The target was a bacteriophage head-tail adaptor from Alphaproteobacteria, or possibly one domain of it. Its binding site spanned strands and loops bearing several arginines, some acidic residues and a tryptophan.

Target sequence: MSPVIDAGRLDQRLDHERPVETLDENGLMQVIWQPLGRLWAAVKVQGGQAAREAERPTARLSYALTLRSESDCIEGDRLHWKGRILDVVAVLPDGSDPRFIELLCSETRP

The starting design, a 75-residue minibinder, met this site with two helices.

Starting sequence: HNPERDRKEAILENIMESILDPIKVVDALLLEAHKRLKASGGKSKIAKAEIKAYKRTIKGYHKEMFVVGDALDAL

Co-folded model of the target and the binder:
């Protein structure tokens, strides 16, 4: 059973982007990160023991985010939070609470 | 460093918290409407309308929260 999250406190702002393929003026494919707007979320840094090991300069963090279920966030999207770039690794829409979804995100570039 | 900026920041943060209170109330009503819809096998037209209305209300509150957040960013 997953821990209960106080999802009523979606008080963190995130900027939401999606990779979109487009053609340049020469007809060549390029990828543009399209801004999709802003989101309110609850953000939880995962791995309390990893946080103690974070004294090492290469430590990486995982994040669990709670968003409204209406959010159009999918795997492969990016979220900007407090100057960090969070890659959406998984979307968990089948929780027991239909108001919310949970995202698993990682910060893969230090 | 700047006491006037610190005071304005505190005021805006308090406004943000005050918007979260009615969101919590409407969110509880939204959950109850979802339960009624589920109990009806997905067929209750009243519950569907309530869910739509509550989601719209929460969206409006989130728009207000962005206005406050933009003001915080401008400090």
């Amino acid at each position: 059973m997953s821990p209960v999250i106080d999802a009523g406190r979606l008080d963190q702002r995130l900027d939401h982007e999606r990779p979109v393929e487009t053609l340049d003026e020469n007809g060549l494919m390029q990828v543009i990160w399209q801004p999709l707007g802003r989101l309110w979320a609850a953000v939880k840094v995962q791995g309390g023991q990893a946080a103690r090991e974070a004294e090492r300069p290469t430590a990486r963090l995982s994040y669990a985010l709670t968003l409204r279920s209406e959010s159009d966030c999918i795997e492969g999207d990016r979220l900007h939070w407090k100057g960090r770039i969070l890659d959406v690794v998984a979307v968990l829409p089948d929780g027991s609470d239909p108001r919310f979804i949970e995202l698993l995100c990682s910060e893969t570039r230090p | 460093h700047n006491p006037e900026r610190d005071r304005k920041e505190a005021i805006l943060e308090n406004i943000m918290e005050s918007i979260l209170d009615p969101i919590k109330v409407v969110d509880a009503l939204l959950l109850e409407a979802h339960k009624r819809l589920k109990a009806s096998g997905g067929k209750s037209k009243i519950a569907k309308a309530e869910i739509k209305a509550y989601k719209r209300t929460i969206k409006g509150y989130h728009k207000e929260m962005f206005v406050v957040g933009d003001a915080l960013d401008a400090l």

All structures and binding outcomes here were computed, not measured. Each mutant was compared with its parent, the best design up to that point.

## Mutant 1: H62E

Binder H62, in helix 2, lay against target W40 and R68 and made a backbone hydrogen bond with W40. With H62E, the design was predicted to bind more tightly than the parent. Glutamate kept the W40 contacts and added a salt bridge to R68, a charge pairing that probably explained the gain. This mutant became the parent.

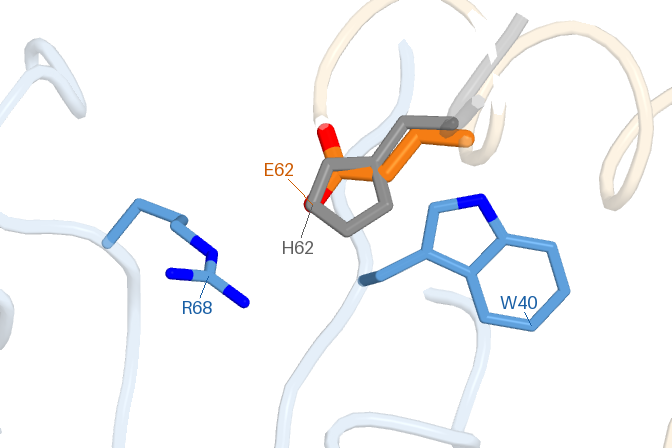
H62E beside target W40 and R68, with the old side chain gray, the new one orange and target residues blue. In every panel, a dashed line is a polar contact in that particular model; a bond that most other predictions lack is treated as absent in the text.

## Mutant 2: E62K

E62K put a positive charge where binder E62 had paired with target R68. The change produced far weaker predicted binding. No reliable bound arrangement emerged, plausibly because lysine replaced attraction to the arginine with repulsion. Glutamate was retained.

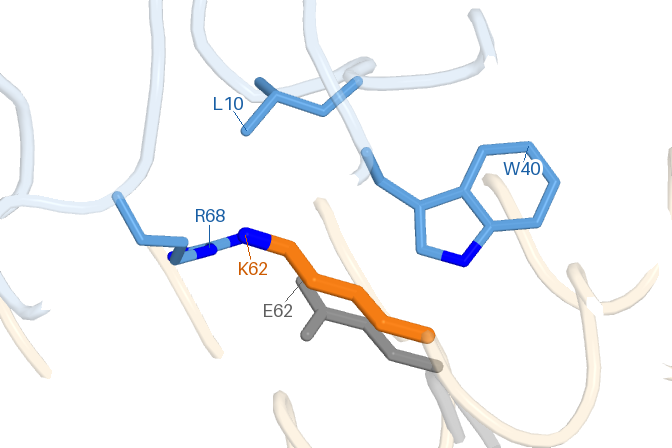
E62K laid onto the parent's pose, with target L10, W40 and R68.

## Mutant 3: L31I

Binder L31, in helix 1, rested against target R99. According to the prediction, L31I made the binder worse at holding the target. Isoleucine still touched R99, but binder D27 lost its backbone hydrogen bond with that residue. Isoleucine branches at the beta carbon, next to the main chain, and may have disturbed the local fit. Leucine stayed.

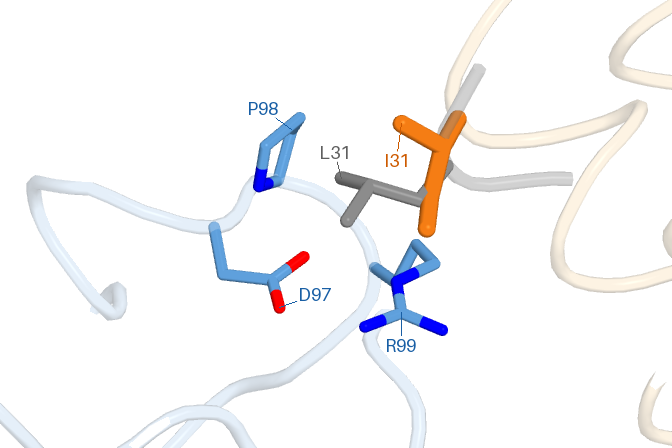
L31I near target D97, P98 and R99.

## Mutant 4: L31Y

L31Y placed an aromatic ring at the same contact with target R99. The change seemed to do nothing to predicted binding. Tyrosine reached target D97 as well as R99, suggesting room for a larger side chain but little reward for filling it. The parent was kept.

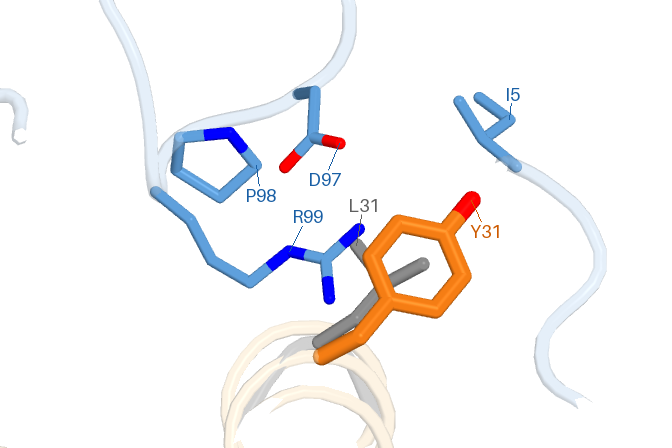
L31Y with target I5, D97, P98 and R99.

## Mutant 5: D27N

Binder D27, in helix 1, formed a salt bridge with target R68 and a backbone hydrogen bond with R99. Relative to the parent, D27N sharply reduced predicted binding. Asparagine kept the hydrogen bond and touched target A7, but the binder shifted, and R68 lost its salt bridges to both position 27 and binder E62. Because asparagine closely resembles aspartate in shape, the missing charge was the likely cause. Aspartate remained.

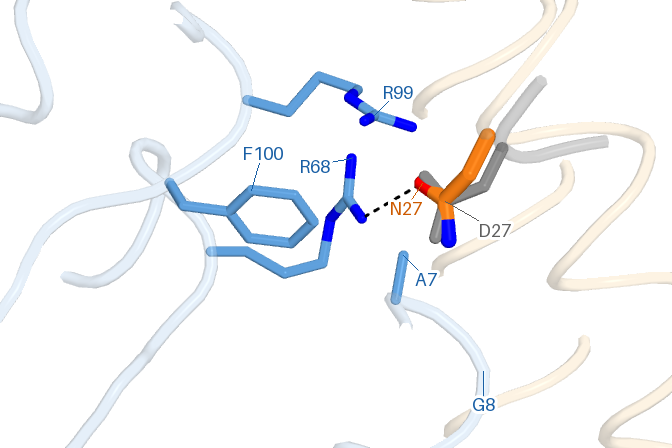
D27N among target A7, G8, R68, R99 and F100.

## Mutant 6: L31V

L31V shortened the binder leucine lying against target R99. Predicted binding deteriorated. Valine preserved that contact, but the backbone hydrogen bond between binder D27 and R99 disappeared, as it had with isoleucine. Both substitutes are beta-branched, whereas the tolerated tyrosine is not, which pointed to branching as the problem. The change was dropped.

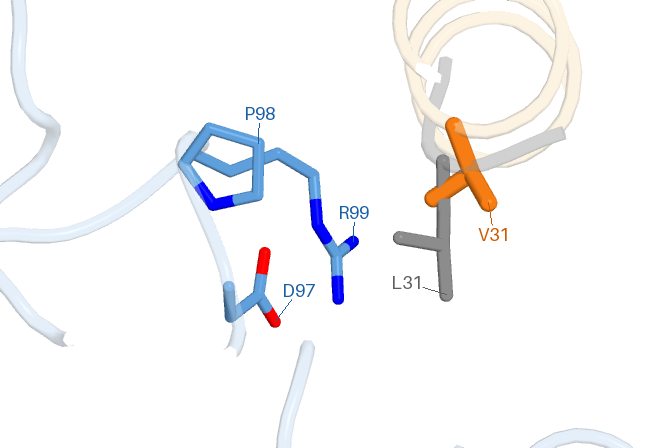
L31V beside target D97, P98 and R99.

## Mutant 7: G69S

Binder G69, in helix 2, made a backbone hydrogen bond with target R13. The G69S mutant was predicted to be a tighter binder than its parent. Serine hydrogen-bonded to R13 and also nestled against target W40. Its small polar side chain probably filled space that glycine had left empty, and may also have steadied the helix. This mutant, carrying H62E and G69S, became the parent.

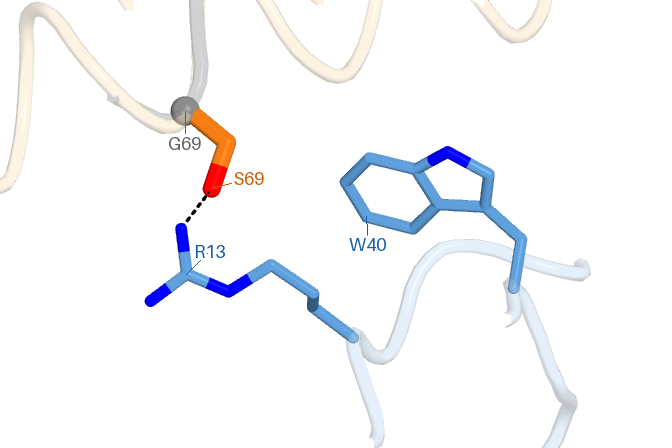
G69S with target R13 and W40.

## Mutant 8: E9R

Binder E9, in helix 1, had no lasting contact with the target. Reversing its charge through E9R left predicted binding essentially unaltered. Arginine made no persistent contact either, so the position was probably too remote to matter. The change was not kept.

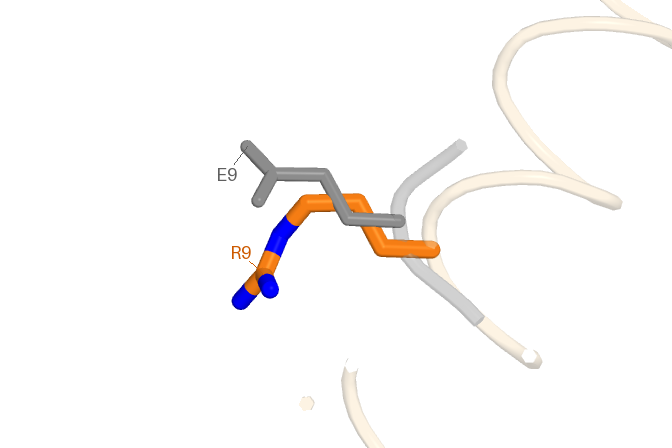
E9R, with no target residue close enough to be drawn.

## Mutant 9: K55Q

Binder K55, in helix 2, lay against target E70 and formed a salt bridge with it. In the prediction, K55Q made the binder no better or worse at holding the target. Glutamine still touched E70 without the charge pairing, and binder L20 gained a contact with target R9. Either the bridge contributed little or the new contact offset its loss. Lysine stayed.

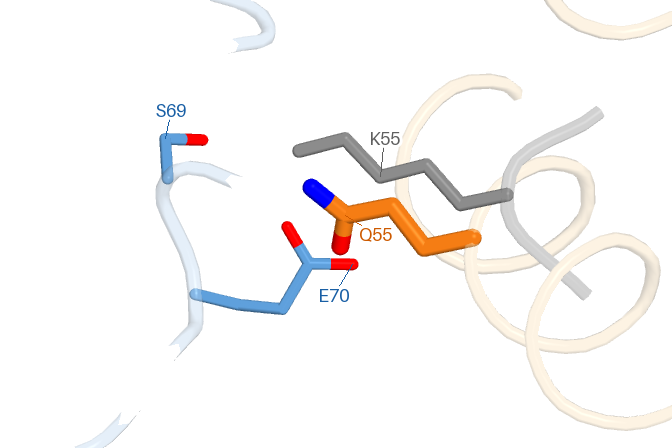
K55Q near target S69 and E70.

## Mutant 10: K45Q

K45Q removed the charge from binder K45, a helix 2 residue that did not consistently touch the target. The change appeared to have no real effect on computed binding. Glutamine likewise stayed clear of the interface, which presumably explained the result. The parent was unchanged.

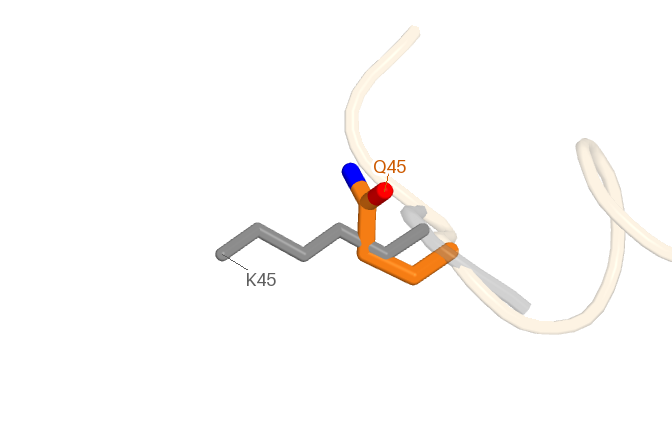
K45Q, with no target residue within drawing range.

## Mutant 11: L29K

L29K replaced binder L29, a hydrophobic helix 1 residue without a stable target contact. It did essentially nothing to predicted binding. Lysine also found no partner, suggesting that an added positive charge was tolerated when it did not meet the target. Leucine was retained.

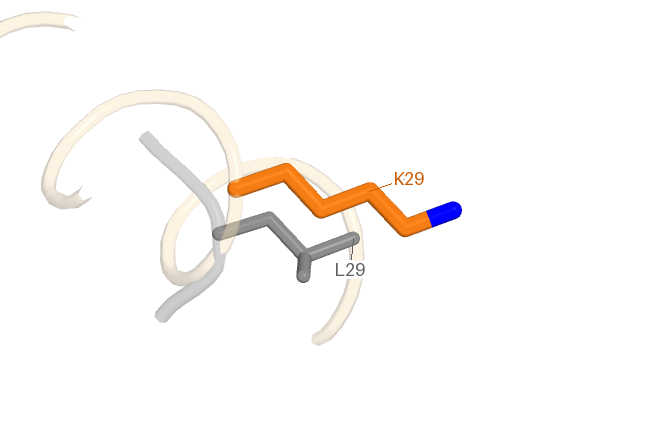
L29K, with no target residue near enough to show.

## Mutant 12: L31Y

L31Y was tried again, now in the parent containing G69S, where binder L31 still leaned on target R99. Predicted binding remained comparable. Tyrosine once more touched D97 and R99, so the broader contact apparently brought no advantage in either background. It was not adopted.

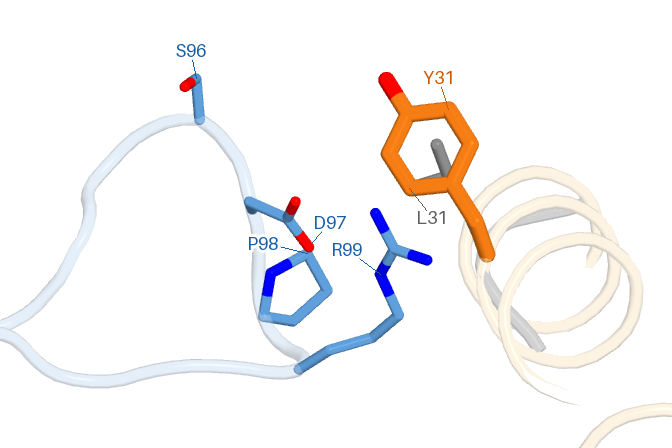
L31Y alongside target S96, D97, P98 and R99.

## Mutant 13: H34I

Binder H34, in helix 1, sat against target P98. With H34I, the design was predicted to bind about as tightly as the parent. Isoleucine maintained the contact, and binder L31 now touched P98 too. Binder D27 lost a salt bridge that it made with target R99 in this parent, so small gains and losses may have cancelled. Histidine stayed.

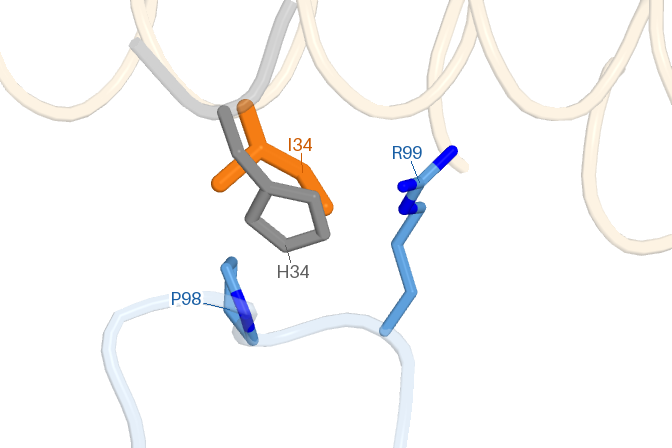
H34I next to target P98 and R99.

## Mutant 14: D27Q

Binder D27 paired with both target R68 and R99 in this parent, besides making its backbone hydrogen bond with R99. D27Q produced much weaker predicted binding, and the binder could not be placed on the target with confidence. Glutamine is longer than asparagine but equally uncharged, strengthening the inference that these arginines needed an acidic partner. The change was discarded.

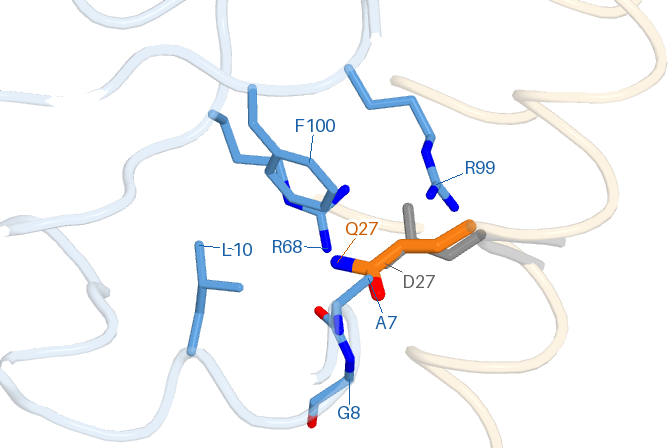
D27Q laid onto the parent's pose, with target A7, G8, L10, R68, R99 and F100.

## Mutant 15: H34Y

H34Y enlarged the binder ring that rested on target P98. By the prediction, it left the binder's hold on the target about the same. Tyrosine contacted both P98 and R99. Since histidine, isoleucine and tyrosine performed alike, the proline seemed to accept varied partners. The parent was kept.

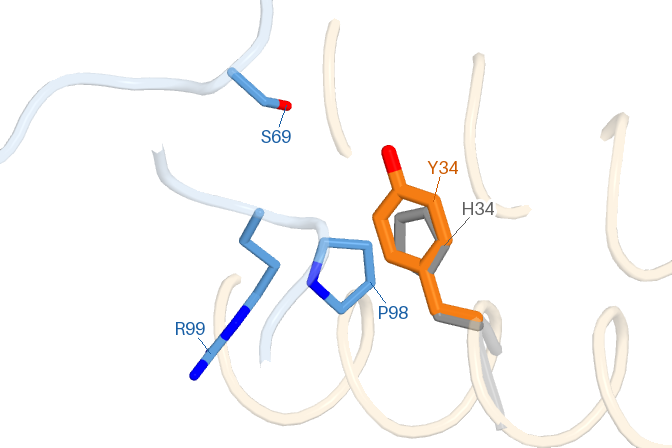
H34Y with target S69, P98 and R99.

## Mutant 16: M65F

Binder M65, in helix 2, lay against target W40. The M65F change seemed to hurt predicted binding severely. Phenylalanine still touched W40, but binder E62 lost its backbone hydrogen bond with that residue. Binder L20 also parted from target D11, and binder F66 from target L39. The rigid ring probably pried apart surfaces that flexible methionine had allowed to meet. Methionine remained.

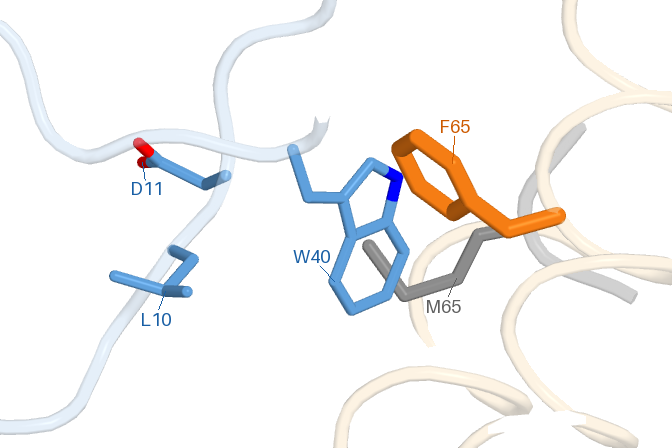
M65F near target L10, D11 and W40.

## Mutant 17: L31K

L31K introduced a positive charge where binder L31 touched target R99. Relative to the parent, it made essentially no difference to predicted binding. Lysine lay along R99 despite the nearby like charge. Its chain, unbranched at the beta carbon, presumably fitted much as leucine had. The change was not carried forward.

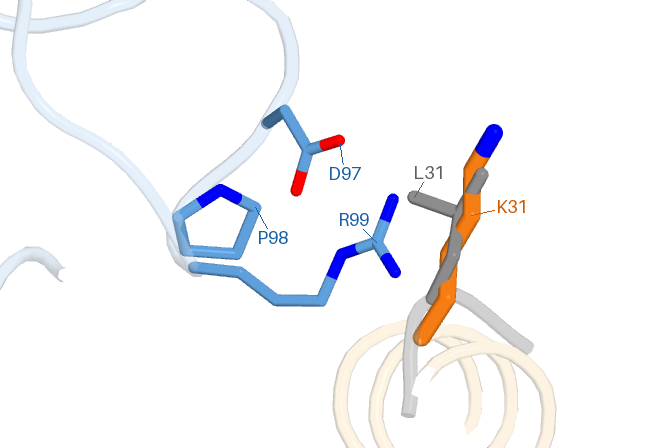
L31K beside target D97, P98 and R99.

## The resulting design

The best design overall was mutant 7, which combined H62E and G69S. It was predicted to bind far better than the starting design, and its interface was modelled with confidence.

Final sequence: HNPERDRKEAILENIMESILDPIKVVDALLLEAHKRLKASGGKSKIAKAEIKAYKRTIKGYEKEMFVVSDALDAL

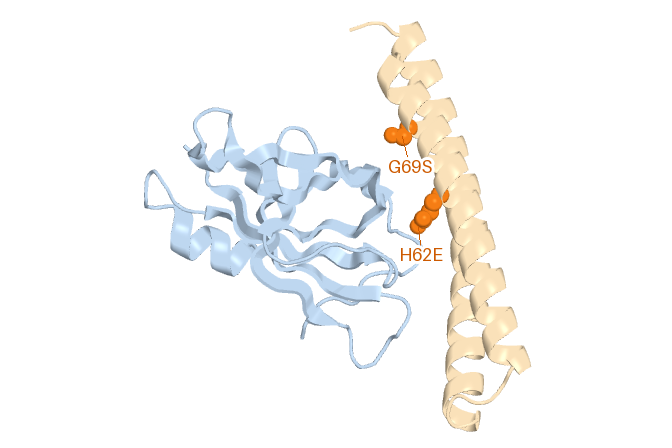
The final complex, with the target pale blue, the binder pale orange and side chains that differ from the start shown as orange spheres.

The predictions favored acidic side chains facing the target's arginines, above all aspartate at binder position 27, against R68 and R99, and glutamate at 62, against R68. Binder E17 also paired with target R9, D70 with R13 and R38, and D73 with R13, although these positions were never varied.

Around target W40, the predictions favored flexible methionine at binder position 65 and a small, hydrogen-bonding serine at 69. Binder F66, also untested, lay against target R13, R38, L39 and W40. Binder positions 31 and 34 accepted varied side chains, and 9, 29, 45 and 55 each tolerated the one change tried. The features to avoid, as modelled, were a neutral amide at 27, a positive charge at 62, beta-branching at 31 and a bulky aromatic ring at 65.